The target is a DUF6984 domain-containing protein from the Rhizobium/Agrobacterium group. Its binding site is a set of strands bordered by loops, where nonpolar and aromatic side chains lie alongside a glutamate and several arginines.

Target sequence: MGDAPDWRSLTDNEKRIVKNLLGDELAQPSWEINGYFAREIDEYGSLALMLHNERTSPENGRMRPVASGYFDDDNQKDVMGPMVELILFEQNNVLSELQIFRSDGSPMKKEIDPDGIFLIWRRHAA

Starting design, a 77-residue minibinder: GVYPYVRQRNGVAVFRVIDEDGNVLANMIVDLDDDEDLEELADVLIDLSDIFEDAIEEFRENYGDLYDLIERFLRRR

Structure prediction before any mutation:
């Protein structure tokens, strides 16, 4: 483990994941992903997210899920089997984390294809 | 049968119910600190209970803490 995890730009694939989860339904200026840094959290590729001009997380700390989706990383076409789950969180109206994990806890079988994300859930606006 | 899936982490629950044919009967993410989310989950569980008793029984058995939270929420409101 290095000294500290480094904030970096998101890859094009990571940006597409977030854009596809948000879709047009949740698009808003403060969630424009090109304005964020990412920091890797775990071996699944979960990301902490931070606006370019912020150095710390917002004060209140509680994250709220705003979108999610699934990815079938083993091509078994078995919706009852293990799948990769993705959940996008916000905190104080700023994107805060992209959580990624495989539902059975095992290593992912292939890289997430953003166009293959399905069963997308989005929190409706009040 | 009907196959509920629930994962709970850091105050968030993933709730998904799929039948034998692969039809998705429920798919939602619940913030357990959000009363509107809990109300929505409770409504889904009520709708499922009359038709899919095995799924609700499996949910109660395997995710009892969440089930109890929802029941307490419904009694309180």
């Amino acid at each position: 483990m290095g000294d500290a995890p480094d904030w970096r730009s998101l890859t094009d694939n990571e940006k597409r994941i977030v854009k596809n989860l948000l879709g047009d339904e949740l698009a808003q200026p403060s969630w424009e992903i090109n304005g964020y840094f990412a920091r890797e959290i775990d071996e699944y590729g979960s990301l902490a997210l931070m606006l370019h001009n912020e150095r710390t997380s917002p004060e209140n700390g509680r994250m709220r899920p705003v979108a999610s989706g699934y990815f079938d990383d083993d091509n078994q076409k078995d919706v009852m089997g293990p799948m990769v789950e993705l959940i996008l969180f916000e905190q104080n109206n700023v994107l805060s984390e992209l959580q990624i994990f495989r539902s059975d806890g095992s290593p992912m079988k292939k890289e997430i294809d953003p166009d293959g994300i399905f069963l997308i859930w989005r929190r409706h606006a009040a | 049968g009907v196959y509920p899936y629930v994962r709970q982490r850091n105050g968030v629950a993933v709730f998904r119910v799929i039948d034998e044919d692969g039809n998705v009967l429920a798919n939602m993410i619940v913030d357990l600190d959000d009363d509107e989310d809990l109300e929505e989950l409770a409504d889904v569980l009520i709708d499922l209970s009359d038709i899919f008793e095995d799924a609700i029984e499996e949910f109660r058995e395997n995710y009892g803490d969440l089930y109890d939270l929802i029941e307490r929420f419904l009694r309180r409101r």

The binder meets this site mainly through three strands. At the start, its first strand touches target M80, E85 and F101, its second touches P65, Y70, V79 and F89, and its third touches P65, S68, L119 and W121. Binder aspartates form salt bridges with target R62, R64 and R123. All structures and binding changes described here are computational predictions, not experimental observations.

Step 1 applies I29V and D34A to the starting design, and the predicted effect is positive. In the binder's third strand, the smaller V29 still rests against target P65 and W121 but no longer reaches S68. In the following loop, A34 gives up the salt bridge to target R64 and only grazes R62. That bridge appears dispensable, although neither edit can be credited alone. Both are kept, and this design becomes the running best.

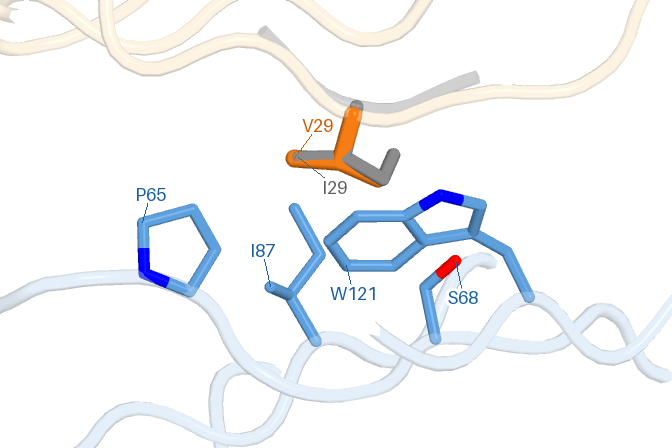
Binder edit I29V, with the old side chain in gray, the new one in orange, and target P65, S68, I87 and W121 in blue. Only one of the repeated predictions is pictured each time, with dashes for its possible hydrogen bonds; only those that persist from model to model count as bonds in the text.

Step 2 combines R7T and I18A for a predicted gain. In the first strand, binder R7 forms a salt bridge with target E85, hydrogen-bonds to Q99 and lies against F101. T7 instead hydrogen-bonds to E85 and touches S103. In the second strand, I18A exchanges contact with target V79 for M80. Binder Y5 moves from target E85 to M80 and G81, and binder R9 picks up F101. Shorter side chains may let the strands settle closer to the target. Both edits carry forward.

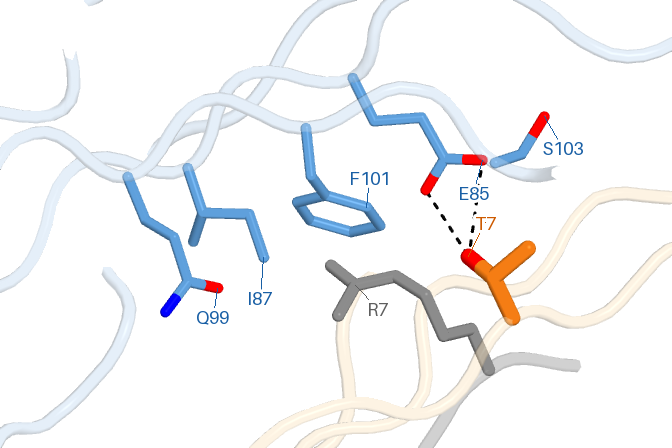
Binder edit R7T beside target E85, Q99, F101 and S103.

With R16M and M28V in step 3, the modelled interaction gets much weaker. Binder R16, in the second strand, hydrogen-bonds to target Y70 and to the backbone of V79 and G81. Methionine has no side-chain donor for such bonds and only brushes Y70, V79 and L119. Binder position 28 has marginal contact with target W121 before and after, so the lost arginine is the likelier cause. Neither edit is kept.

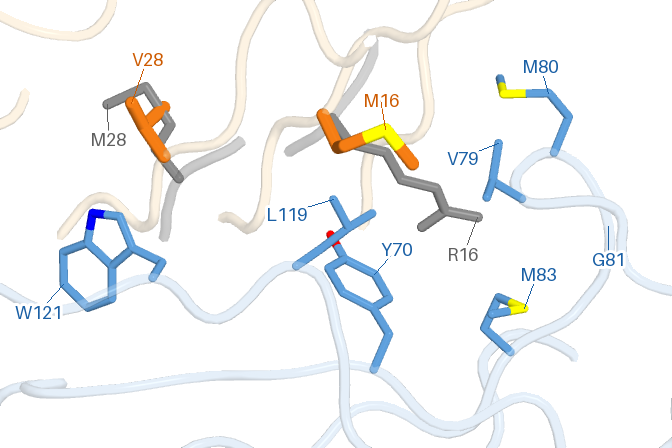
Binder edits R16M and M28V with target Y70, V79, G81, L119 and W121.

Step 4, P4I with V14T, is predicted to be strongly advantageous. In the second strand, binder V14 sits against target Y70 and I87. Threonine is similar in size and keeps the I87 contact, while its hydroxyl hydrogen-bonds to target E85. Binder R16 also gains contact with target M80 and a hydrogen bond to S103, and binder N27 settles against L119. The new I4 only skims target M80, but replacing proline may make the first strand more regular. Either edit could account for the result, and both join the running best.

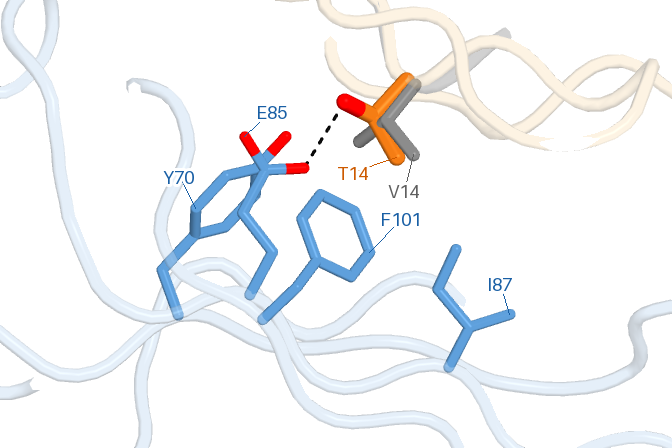
Binder edit V14T among target Y70, E85, I87 and F101.

Step 5 introduces V17M and V29K, with a large predicted loss. The variant cannot be placed reliably on the target, so its contacts are unknown. In the running best, binder V17 hardly touches target M80, whereas V29 lies against the nonpolar rings of P65 and W121. A long, charged lysine plausibly suits that patch poorly, though M17 may contribute. The running best stands.

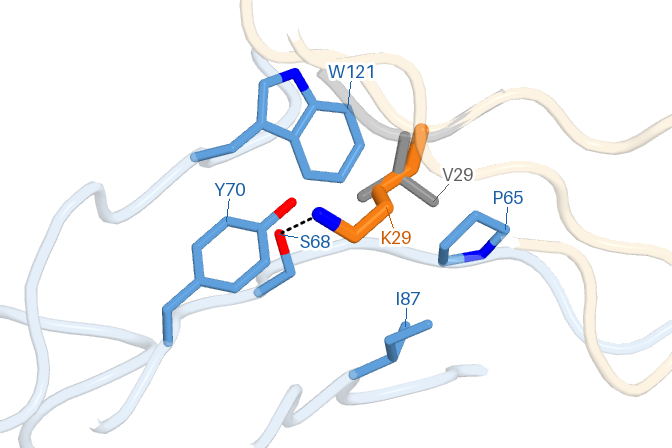
Binder edit V29K with target P65, S68, Y70, I87 and W121.

In step 6, Y3K and D47E are predicted to be tolerated, with essentially no change. Lysine at binder position 3 leans on target M80 as tyrosine does, presumably through the hydrocarbon part of its side chain. Position 47, in the binder's first helix, makes no lasting target contact with either acid. The edits are not retained.

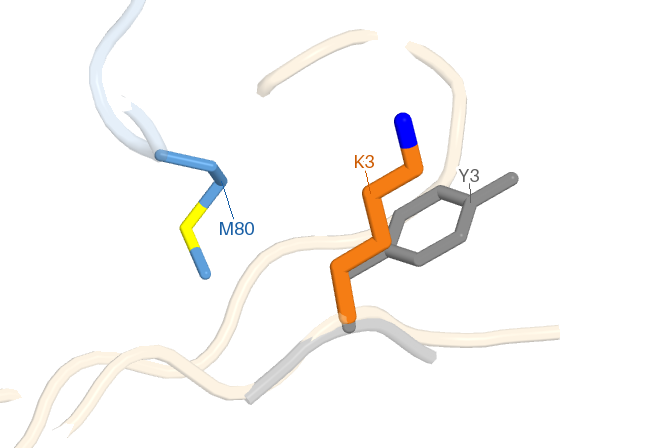
Binder edit Y3K next to target M80.

Step 7 makes the single edit R16I, and the predicted effect is negative. Binder R16 now has a salt bridge to target E85, along with hydrogen bonds to Y70, S103 and the backbone of V79 and G81. Isoleucine retains only packing against Y70, and binder Y5 and T14 also lose contacts. Nonpolar packing seems unable to replace the polar network of the guanidinium group, and R16 stays.

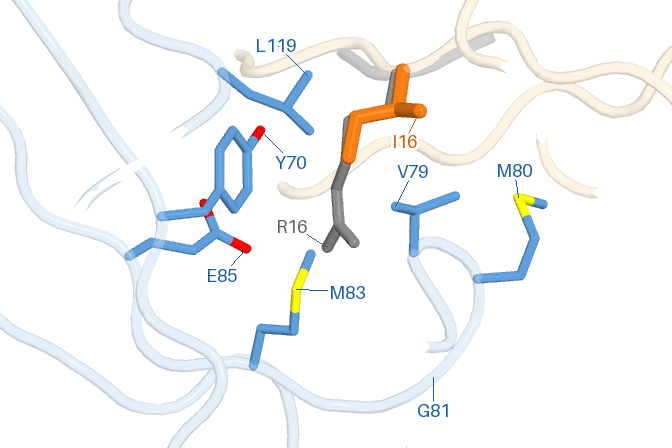
Binder edit R16I with target Y70, V79, G81 and E85.

Step 8 pairs Y5S with D33E, and the modelled interaction stays about the same. Binder Y5 covers target M80, G81 and S103, while serine scarcely reaches M80, and binder R16 loses its hydrogen bond to S103. At binder loop position 33, glutamate preserves the negative charge and the salt bridge to target R62. The tyrosine ring thus appears nonessential, unless E33 offsets its loss. The running best is unchanged.

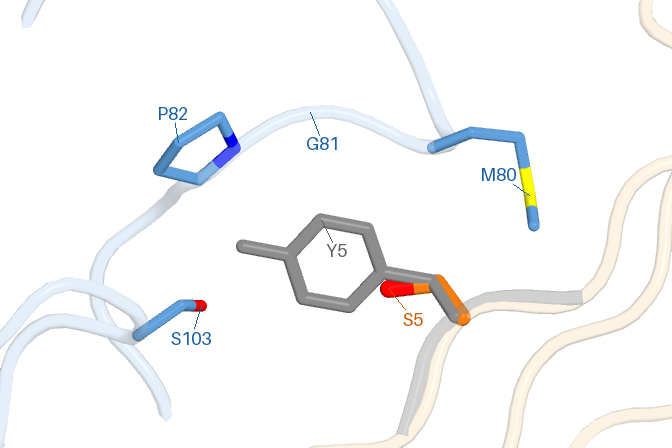
Binder edit Y5S beside target M80, G81, P82 and S103.

V12W and R16H, in step 9, are predicted to be severely damaging. No dependable binding arrangement emerges, so only the old contacts offer clues. Histidine is shorter than arginine and usually uncharged, making it unlikely to link target E85 with the backbone of V79 and G81. Tryptophan may also be too bulky where binder V12 meets target F89. The effects cannot be separated, and both edits are dropped.

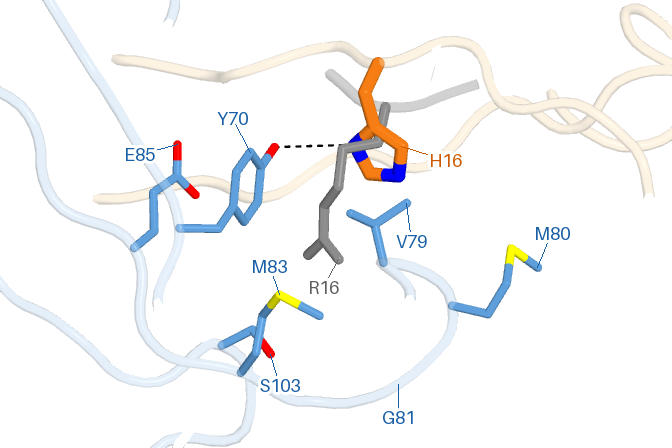
Binder edit R16H with target Y70, V79, G81, E85 and S103.

Step 10 applies T7R and A18I, restoring two starting residues, and the modelled interaction gets weaker. Binder R7 touches target F101 and S103, but no salt bridge replaces the hydrogen bond from T7 to E85. Binder I18 contacts target V79 in place of M80, and binder Y5 and T14 lose some packing. As in step 2, the smaller pair is favored without either position being isolated. T7 and A18 remain.

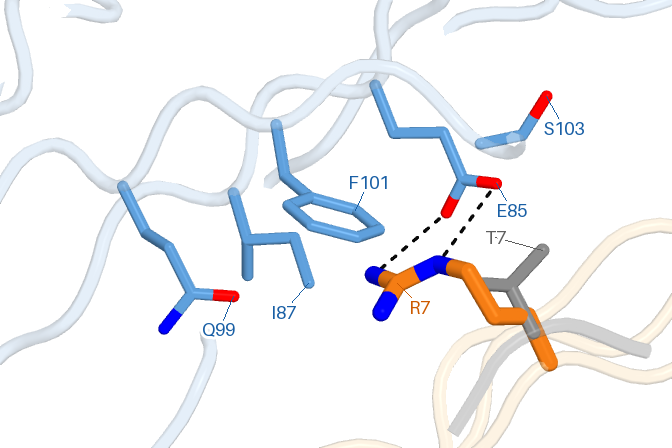
Binder edit T7R near target E85, Q99, F101 and S103.

In step 11, T14F alone produces a large predicted loss. The ring contacts target E85, I87 and F101 but cannot hydrogen-bond to E85 as threonine does. Binder Y5 also loses target G81 and S103, and binder R16 loses M80. This suggests that bulk at position 14 displaces neighboring side chains while putting a nonpolar group beside a carboxylate. T14 is retained.

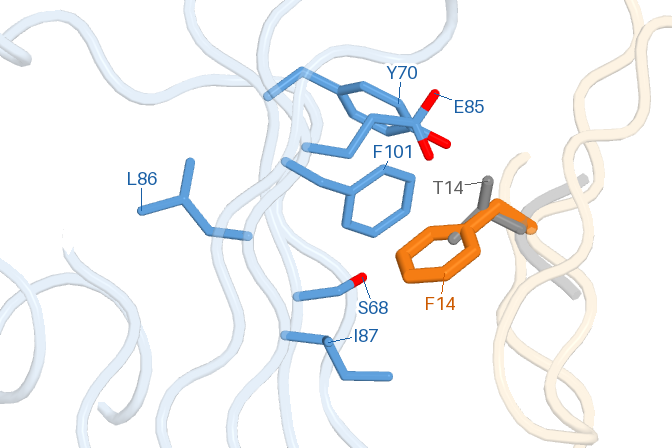
Binder edit T14F among target Y70, E85, I87 and F101.

Step 12, V17A, is predicted to be helpful. This second-strand binder residue makes only glancing contact with target M80 as either valine or alanine, so the contacts do not explain the result. A17 enters the running best.

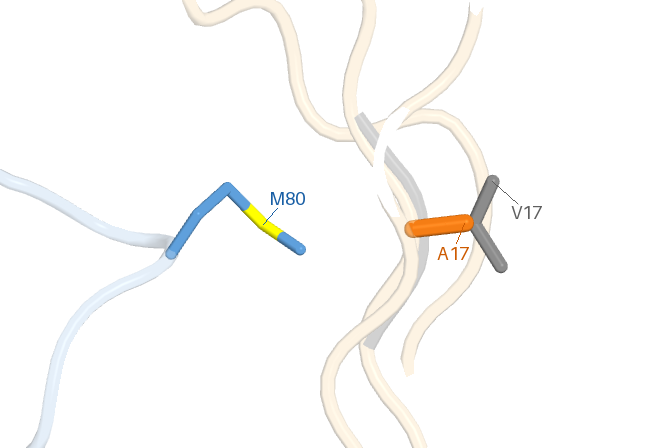
Binder edit V17A next to target M80.

For I4L and V24D in step 13, the predicted effect is negative. Binder loop residue V24 lies against target V79 and L119, and aspartate keeps only L119. A carboxylate is probably a poor partner for these nonpolar side chains. However, L4 also loses a faint contact with target M80, and nearby binder Y5 and T7 lose packing, so the first strand may share the blame. Neither edit carries forward.

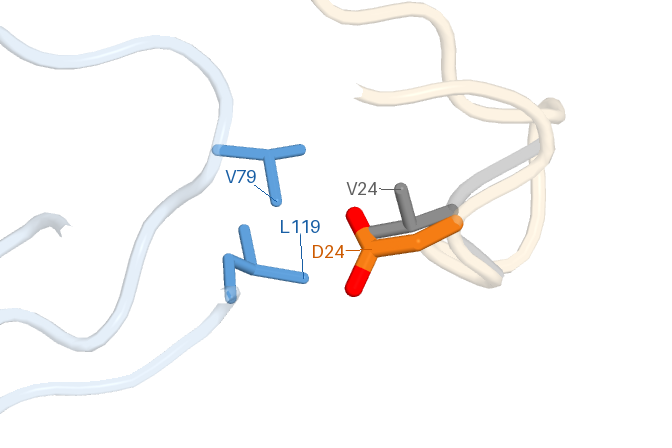
Binder edit V24D with target V79 and L119.

Step 14 brings in A18R and V29L, which together are predicted to be very harmful. Binder R18 still touches target M80, and L29 adds I87 to the existing contacts with P65 and W121. The losses lie elsewhere: binder Y3, Y5 and T14 stop packing against target M80, S103 and E85, respectively. One or both larger side chains may shift how the strands sit on the target. The running best keeps A18 and V29.

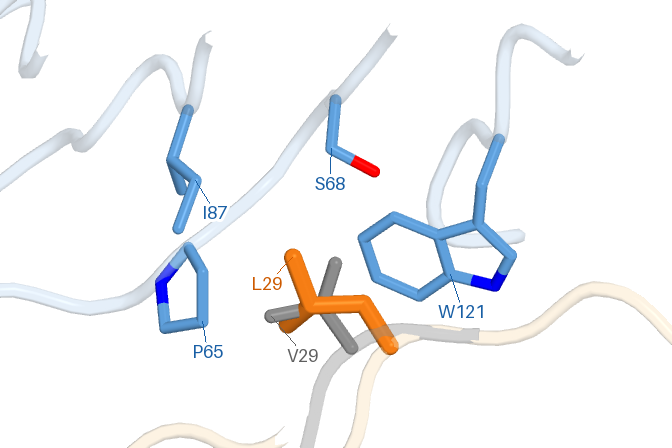
Binder edit V29L beside target P65, S68, I87 and W121.

With T14Y in step 15, the modelled interaction gets far weaker. Like phenylalanine, tyrosine contacts target E85, I87 and F101 without hydrogen-bonding to E85, and binder Y3 and Y5 lose contacts. A hydroxyl alone seems insufficient, probably because the ring holds it too far out and takes up too much room. The edit is discarded.

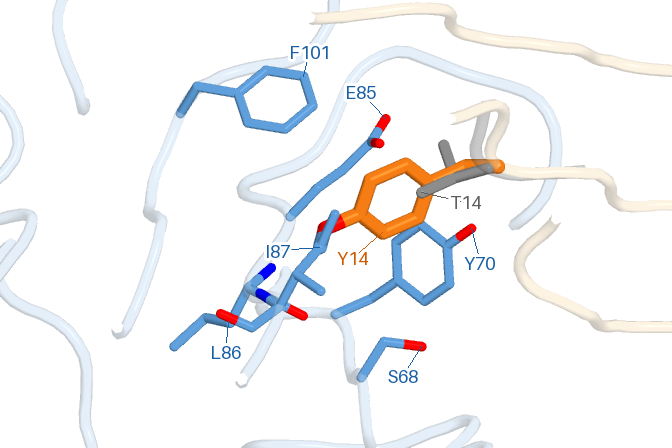
Binder edit T14Y among target Y70, E85, I87 and F101.

Step 16 makes the first-strand edits Y5I and T7Y, giving a predicted loss. Binder I5 keeps target M80 but loses G81, P82 and S103. Binder Y7 keeps S103 but loses F101 and the hydrogen bond to E85, while binder R16 parts from M80 and S103. Because serine at position 5 is tolerated in step 8, T7Y is the likelier cause, though it is not isolated. Neither edit is adopted.

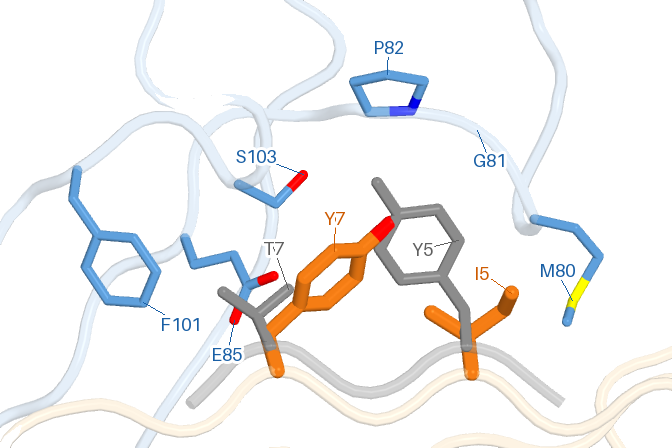
Binder edits Y5I and T7Y with target M80, G81, P82, E85, F101 and S103.

The best design overall is the one from step 12. It carries P4I, R7T, V14T, V17A, I18A, I29V and D34A, shows a large predicted gain over the start, and has a confidently modelled interface.

Final design: GVYIYVTQRNGVATFRAADEDGNVLANMVVDLDADEDLEELADVLIDLSDIFEDAIEEFRENYGDLYDLIERFLRRR

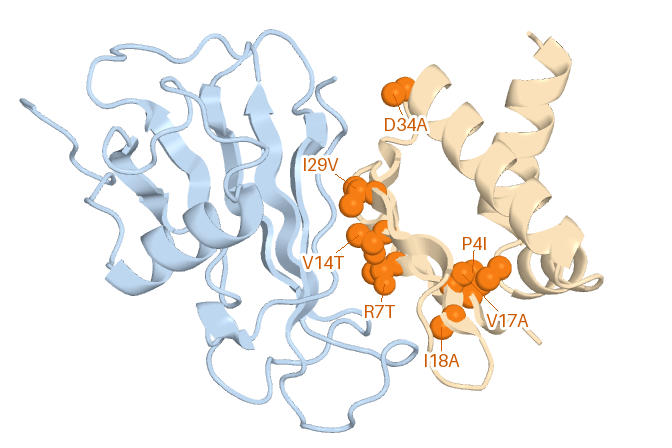
The whole final complex, with the target in pale blue, the binder in pale orange and the side chains that differ from the start as orange spheres.

Against this target, the predictions favor a polar center built around target E85. Threonines at binder positions 7 and 14 hydrogen-bond to that glutamate with little bulk. Arginine at position 16 forms a salt bridge to it while also reaching target Y70, S103 and the backbone of V79 and G81. Single edits support T14 and R16 directly, whereas the case for T7 rests on paired edits.

Around this center, the favored design has compact nonpolar side chains: binder V12 on target F89, A18 on M80, V24 on V79 and L119, and V29 on P65 and W121. Alanine is also preferred to valine at binder position 17. Binder N27 hydrogen-bonds to the backbone of target L119, and binder D31 and D37 pair with target R62 and R123, although no step tests these residues. Binder positions 3, 5, 33 and 47 appear to allow some variation.

The predictions argue against aromatic rings at binder position 14 and against replacing R16. Less directly, since these edits come in pairs, they disfavor proline at position 4, large side chains at 7, 12 and 18, an acid at 24, and side chains larger than valine at 29.